# Side-chain chemistry at a nanobody interface with a gamma-butyrobetaine hydroxylase-like domain

A protein surface made of strands and loops poses a mixed chemical problem. A binder has to cover nonpolar side chains while accommodating the charges and backbone groups among them, which give up water only at a cost. Here that surface belonged to a gamma-butyrobetaine hydroxylase-like N-terminal domain-containing protein from the Telluria group, and the binder was a 124-residue nanobody.

Target sequence: MSIQSISNHPARGMLEIVLDSGASRTLTHATLREGCRCADCTALRRAGTPLQADGAIRLLAVEPVGAYGVQLVFSDRHDRGIYPWIYLEQLSDRAASGPPLP

Starting nanobody: EVQLVESGGGVVQPGRSLRLSCAASGFTLSDHGMHWVRQAPGKGLEWIGNIFRSGGTFYNPSLKSLVTISRDDSTNTLYLQMNSLRAEDTAIYYCARSLILPDGTVRPDGYDSWGKGTLVTVSS

The predicted pose of the binder on its target:
Amino acid sequence: MSIQSISNHPARGMLEIVLDSGASRTLTHATLREGCRCADCTALRRAGTPLQADGAIRLLAVEPVGAYGVQLVFSDRHDRGIYPWIYLEQLSDRAASGPPLP
Amino acid sequence: EVQLVESGGGVVQPGRSLRLSCAASGFTLSDHGMHWVRQAPGKGLEWIGNIFRSGGTFYNPSLKSLVTISRDDSTNTLYLQMNSLRAEDTAIYYCARSLILPDGTVRPDGYDSWGKGTLVTVSS
Repeated sequence: MSIQSISNHPARGMLEIVLDSGASRTLTHATLREGCRCADCTALRRAGTPLQADGAIRLLAVEPVGAYGVQLVFSDRHDRGIYPWIYLEQLSDRAASGPPLP
Repeated sequence: EVQLVESGGGVVQPGRSLRLSCAASGFTLSDHGMHWVRQAPGKGLEWIGNIFRSGGTFYNPSLKSLVTISRDDSTNTLYLQMNSLRAEDTAIYYCARSLILPDGTVRPDGYDSWGKGTLVTVSS
């Protein structure tokens, strides 16, 4: 199963994920920010001080990285995280599907 | 209108280096994410890497040490530098522009413009 598309909803603080099956799931922007796997964020986790994103964090931009994934740019100016499509799918599996957006 | 024209392909010996160019017209390169993609004979498309609007780059992990993508904003030209070429690097090489739909929707392999490609043949 793979992702068909993603759509950013900045006002709600959510990213909508549509799977090839037709299923729709959501991830909060805070969950995405806390899930960043860049070198800096990985180092914070290894040091026992992982980032705790507040609910005001917003995903400002989604930049495609071909078939690999997307770069996510956040309101705290963090833009070093590349999220593979399979990782976004895995994150969405752990977070229950959200309601459809209007 | 938006056009992408690749050049710099040809026949090269293994171990040599080659620099490909992608001349863009009808839009400003630095306003878009740009990609290099290749297709070897009888195979599917293989994504090589991209350059973000900010100028940062990201590469296919299997090719990371062998390729470099750069952009010259003054000439609106995208480049792919390839080093230590191997027979398996024989392919048609394309540059492509990222598609982001007006509502912010992004799809895997979403490109809105492609060049016609330039052939690279690595042969002794």

Nothing was measured at the bench: all structures and effects on binding were model predictions. Residues are numbered sequentially along each chain, without an antibody numbering scheme, and belong to the nanobody unless identified as the target's.

At the start, H35, W47, N50, F52 and F58 gathered around target V65, while R53 paired with target E63. The third complementarity-determining region (CDR3) reached target S5, I6, S7, P64, A67 and W85. Each round mutated the working design, the best variant so far, and was judged against it.

## Round 1: F52A+P108F

The double mutant F52A+P108F was inferior by the score. F52 in CDR2 had rested against target E63, V65, Q71 and I82, and P108 in CDR3 against target W85. Alanine removed an aromatic ring, while phenylalanine put a bulky group in place of a compact, rigid proline. The mutant could not be placed reliably on the target, and neither mutation could be blamed individually.

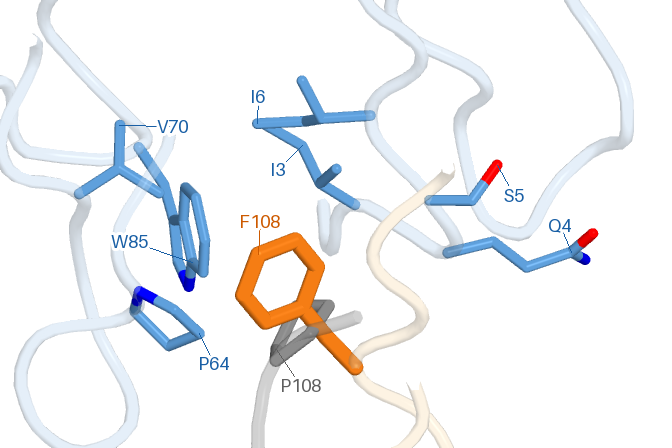
P108F is shown near target I3, S5, P64 and W85, with the old side chain in gray, the new one in orange and target residues in blue. These views use one predicted model apiece and draw its polar contacts as dashes; the text follows the consensus of the predictions, so the two can differ.

## Round 2: F52Y

With F52Y, predicted affinity decreased. Tyrosine retained the ring that had lain against target V65 and I82 but added a hydroxyl, which needs both room and a hydrogen-bond partner. The site may have lacked one or the other, although the modelled complex was too uncertain to tell.

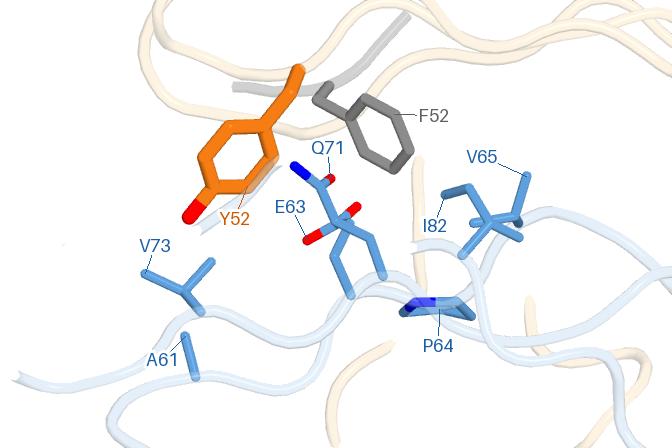
F52Y is shown with target E63, V65, Q71 and I82.

## Round 3: L101G+D109G

Combining L101G+D109G in CDR3 was expected to reduce affinity. L101 had no persistent target contact, whereas D109 touched target A67 and hydrogen-bonded to its backbone. No dependable binding geometry emerged for the mutant. Glycine allows a backbone many conformations, so adding two may have made the loop more costly to order.

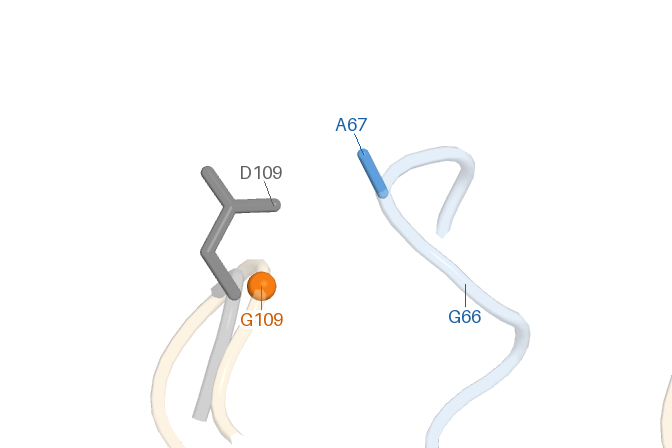
The D109G mutation of this pair is shown beside target G66 and A67.

## Round 4: D109G

On its own, D109G left predicted affinity essentially unchanged, and the starting sequence remained the working design. Glycine lost the hydrogen bond and only grazed target G66 and A67, while R53 gained packing against target E63. The aspartate thus seemed dispensable in this setting, which suggested that the previous loss arose from L101G or from the two glycines together.

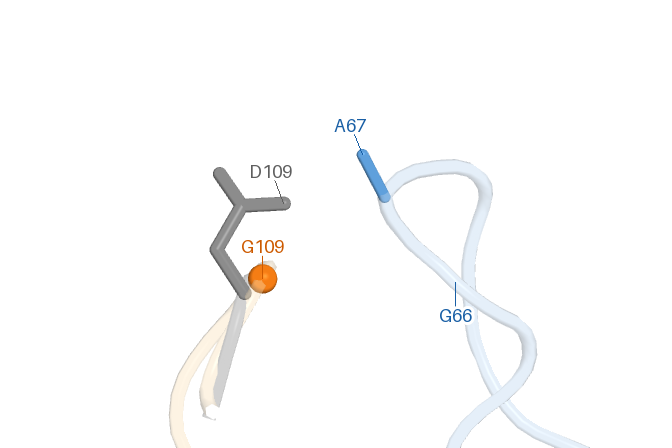
The single mutation D109G is shown with target G66 and A67.

## Round 5: T105W

Predicted affinity decreased with T105W. The small CDR3 threonine had formed a hydrogen bond to S7 on a target strand. A large indole probably could not reproduce that bond and may have crowded the strand, but the model offered no trustworthy arrangement in which to check this.

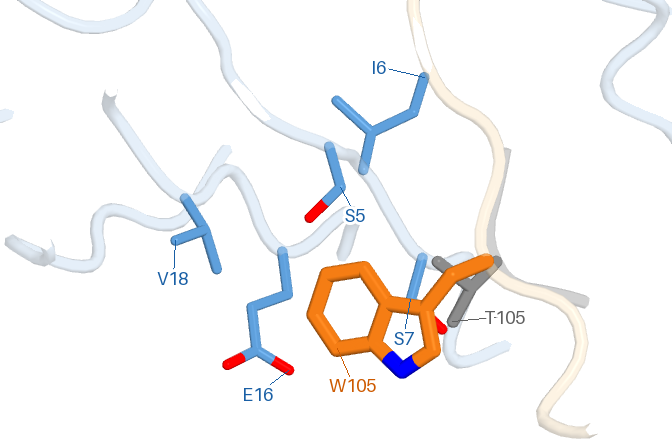
T105W is shown near target S5, I6, S7, E16 and V18.

## Round 6: R53N+F58M

The CDR2 pair R53N+F58M proved inferior by the score. R53 had made a salt bridge to target E63, and F58 had covered target V65, Y68 and I82. Asparagine carries no charge, and methionine is flexible where phenylalanine is flat and rigid. Either difference could have mattered, and the mutant's contacts remained unresolved.

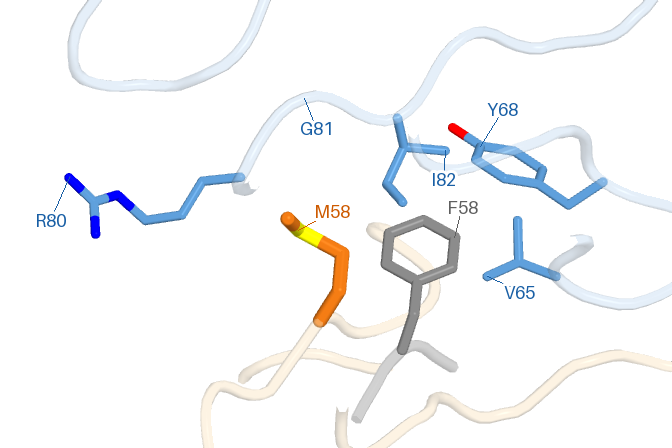
F58M is shown with target V65, Y68 and I82.

## Round 7: R53K

R53K was expected to enhance affinity and entered the working design. Lysine kept the salt bridge to target E63, presenting a compact ammonium group in place of arginine's broad guanidinium. That shape may have suited the site better, though the contacts alone did not explain the gain.

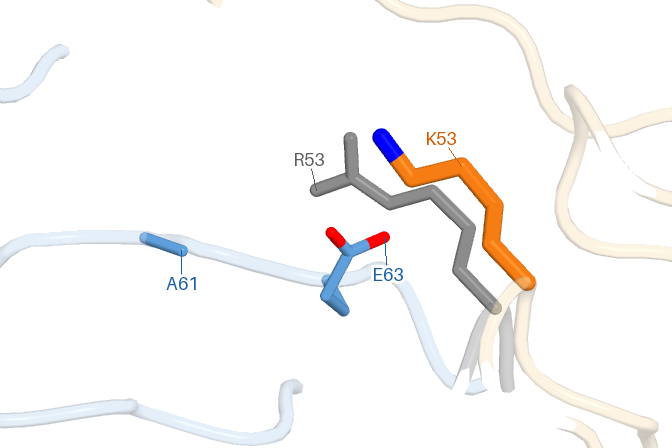
R53K is shown beside target A61 and E63.

## Round 8: S98D+G110A

With S98D+G110A, predicted affinity increased greatly, and both CDR3 mutations were carried forward. S98 had only brushed target P64. Aspartate packed against it, but also brought a negative charge close to target E63. Neither glycine nor alanine at position 110 made a lasting target contact, and D109 lost its hydrogen bond to the backbone of target A67.

These mixed changes hardly accounted for so large a gain. One possibility was a better-organized loop, since alanine restricts the backbone more than glycine does. Neither mutation was tried alone, so the credit belonged to the pair.

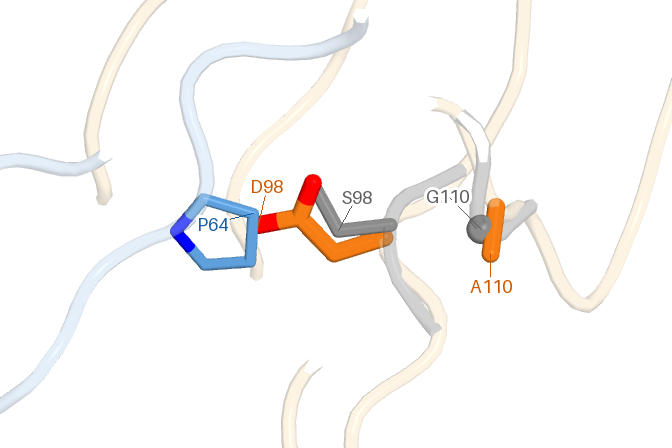
S98D+G110A is shown with target P64.

## Round 9: N50L

The N50L variant was inferior by the score. In the working design, N50 of CDR2 hydrogen-bonded to the backbone of target P64. Leucine instead leaned on target V65, and F52 lost its contact with target E63. The nonpolar contact apparently did not repay the loss of a polar partner for the backbone and the disturbance of a neighboring ring.

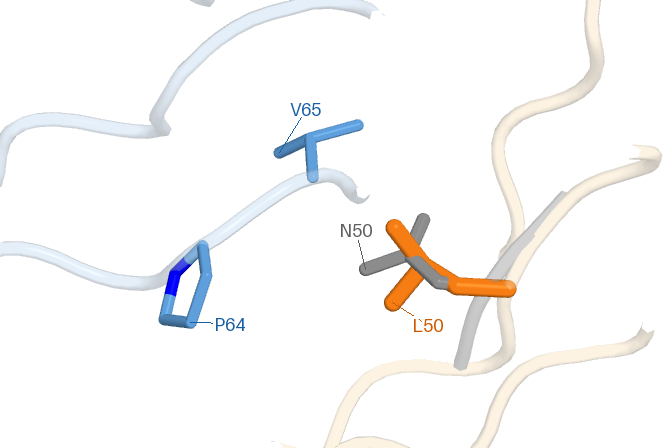
N50L is shown next to target P64 and V65.

## Round 10: L99D

L99D decreased predicted affinity. The CDR3 leucine had made only glancing contact with target P64, and aspartate made no consistent contact at all. So little direct interaction was lost that the cause may have lain within the nanobody, where a charged group could have unsettled the packing of the loop.

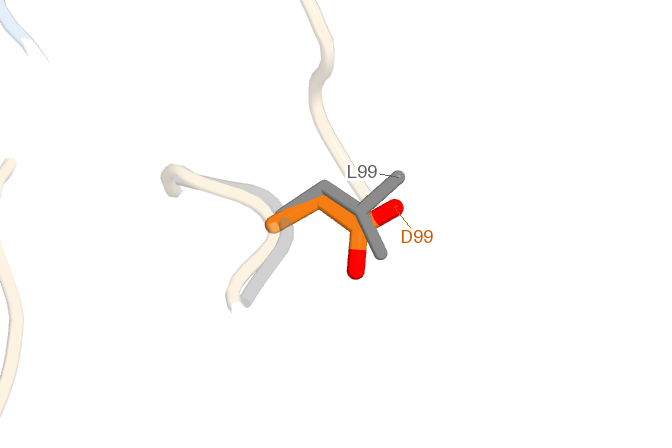
L99D is shown with no target residue near enough to be drawn.

## Round 11: D98E

D98E was superior by the score and joined K53 and A110 in the working design. Glutamate gave up aspartate's packing on target P64 and still lay near the like charge of target E63, so the contacts gave no clear reason for the improvement. Its extra methylene may have let the carboxylate settle in a more favorable position.

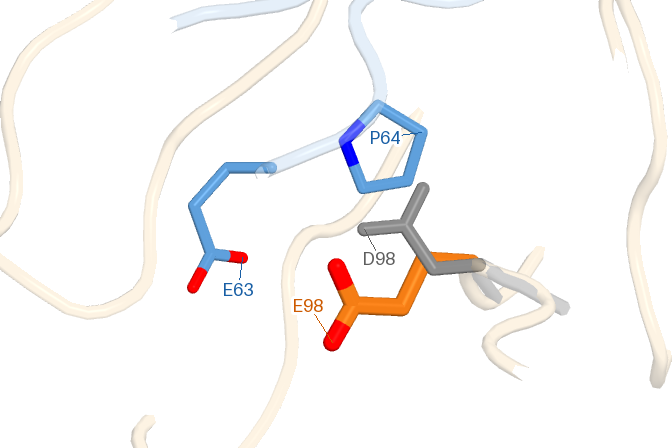
D98E is shown with target E63 and P64.

## Round 12: L29I

L29I made no appreciable difference to predicted affinity and was not retained. Neither residue at this CDR1 position engaged the target steadily, and exchanging one nonpolar isomer for another presumably preserved the local structure.

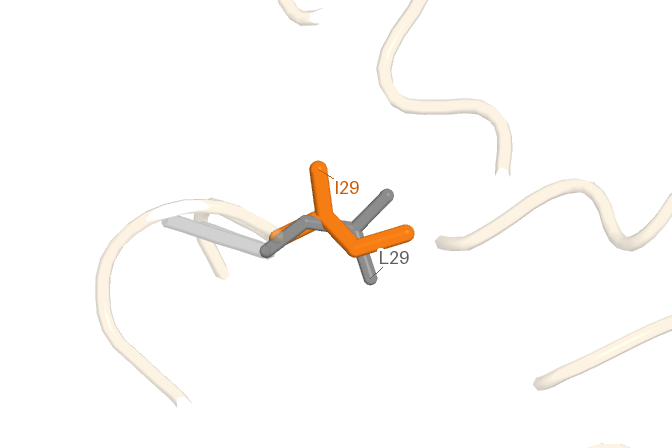
L29I is shown without target residues, as none lay within drawing range.

## Round 13: D109G

When D109G was applied to the current working design, predicted affinity decreased sharply. D109 had by now formed a backbone-to-backbone hydrogen bond with target G66 while resting on target A67. The glycine variant had no reliable bound arrangement.

The same mutation had been neutral in round 4, before positions 53, 98 and 110 changed. Glycine can form backbone hydrogen bonds too, so the altered loop may have come to depend on aspartate to hold its shape. Tolerance in one sequence background did not carry over to another.

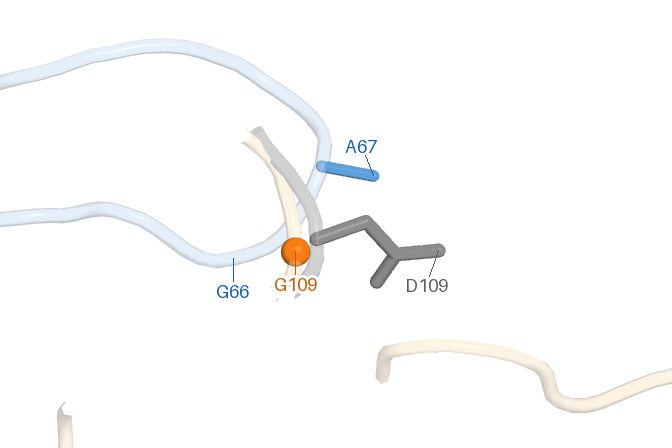
D109G is shown alongside target G66 and A67.

## Round 14: I100N

I100N was expected to reduce affinity substantially. The CDR3 isoleucine had lain against the nonpolar ring of target P64, whereas the polar asparagine held no stable contact. E98 gained packing on that proline, but K53 lost its salt bridge to target E63. The isoleucine therefore seemed to help position other parts of the interface as well as supplying its own contact.

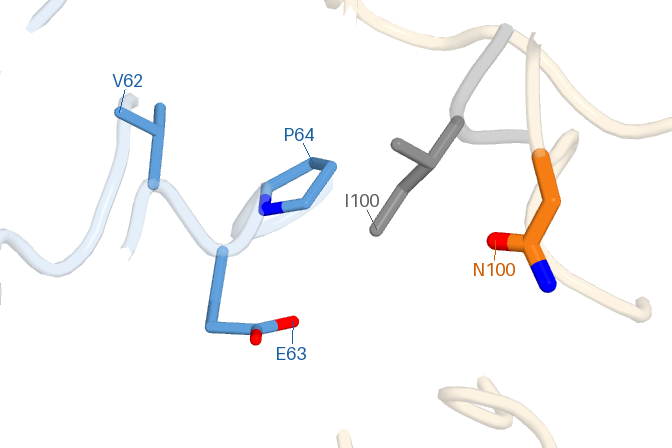
I100N is shown near target V62, E63 and P64.

## Round 15: T105A

The T105A variant was far inferior by the score. Lacking a hydroxyl, alanine lost the hydrogen bond to target S7 and merely skimmed target I6 and S7. E98 again picked up contact with target P64. Since both a larger and a smaller replacement had fared poorly, position 105 probably needed threonine's compact hydrogen-bonding side chain.

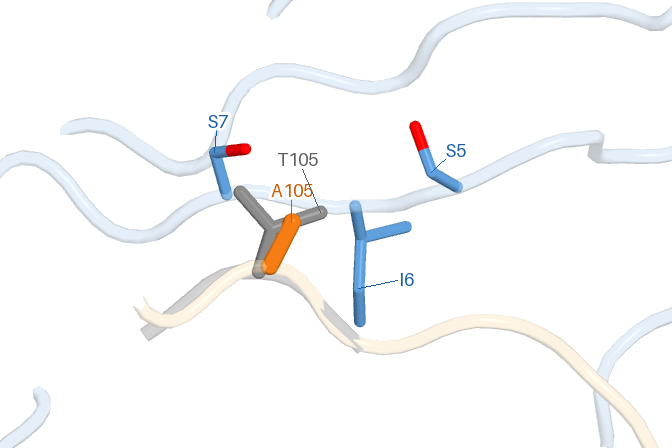
T105A is shown with target S5, I6 and S7.

## Round 16: Y111I

Y111I brought a large decrease in predicted affinity. The CDR3 tyrosine had touched target G66 and A67 only lightly, and the model could not settle on a complex for the mutant. Such slight contacts did not explain the loss. The aromatic ring may have braced the loop in a way that branched isoleucine could not.

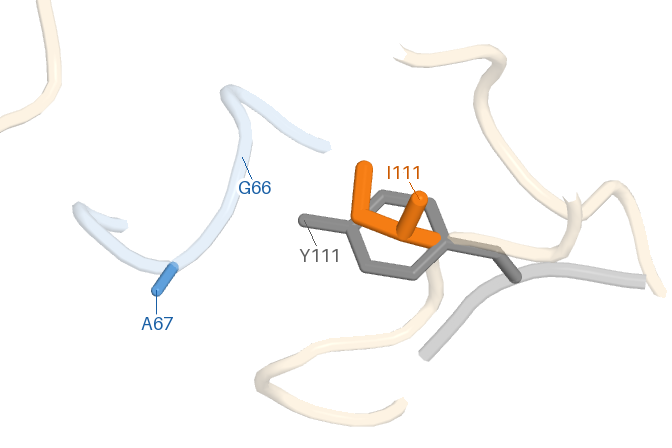
Y111I is shown beside target G66 and A67.

## Round 17: F58P

F58P was expected to reduce affinity markedly. It removed the ring that had spanned target V65, Y68 and I82, and the variant's placement was uncertain. Proline also constrains the backbone and lacks an amide hydrogen, so local distortion may have compounded the loss of nonpolar surface.

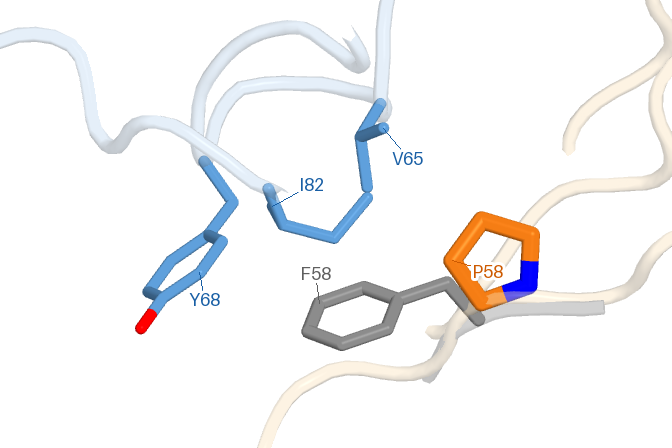
F58P is shown with target V65, Y68 and I82.

## The resulting design: R53K+S98E+G110A

The best design overall was the one formed in round 11. It differed from the start by R53K+S98E+G110A, was far superior to it by the score, and had a confidently predicted interface.

Final nanobody: EVQLVESGGGVVQPGRSLRLSCAASGFTLSDHGMHWVRQAPGKGLEWIGNIFKSGGTFYNPSLKSLVTISRDDSTNTLYLQMNSLRAEDTAIYYCARELILPDGTVRPDAYDSWGKGTLVTVSS

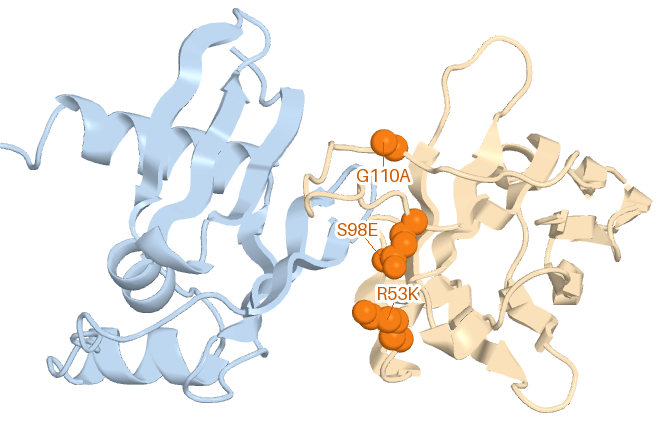
The whole final complex is shown with the target in pale blue, the nanobody in pale orange and the side chains that differ from the start as orange spheres.

## What the predictions favored

The predictions favored a largely aromatic cover over target V65, supplied by H35, W47, F52 and F58 and extending to target Y68 and I82. Phenylalanine was preferred to the alternatives tried at 52 and 58, and asparagine to leucine at 50. Beside this patch, the favored arrangement placed lysine at 53 opposite target E63 and a nonpolar isoleucine at 100 on target P64.

Along the target's N-terminal strand, the model favored a small hydroxyl-bearing residue at 105 for target S7. V106 bonded through its backbone to target I6 and, with P108, covered target W85, although neither was tested alone. CDR3 did best with glutamate at 98 and alanine at 110, together with L99, D109 and Y111.

The changes to avoid, by these predictions, were polar replacements at 99 and 100, tryptophan or alanine at 105, an added hydroxyl at 52, proline at 58, isoleucine at 111, and glycine at 109 in the improved background. Sparse contact with the target did not make a residue safe to replace.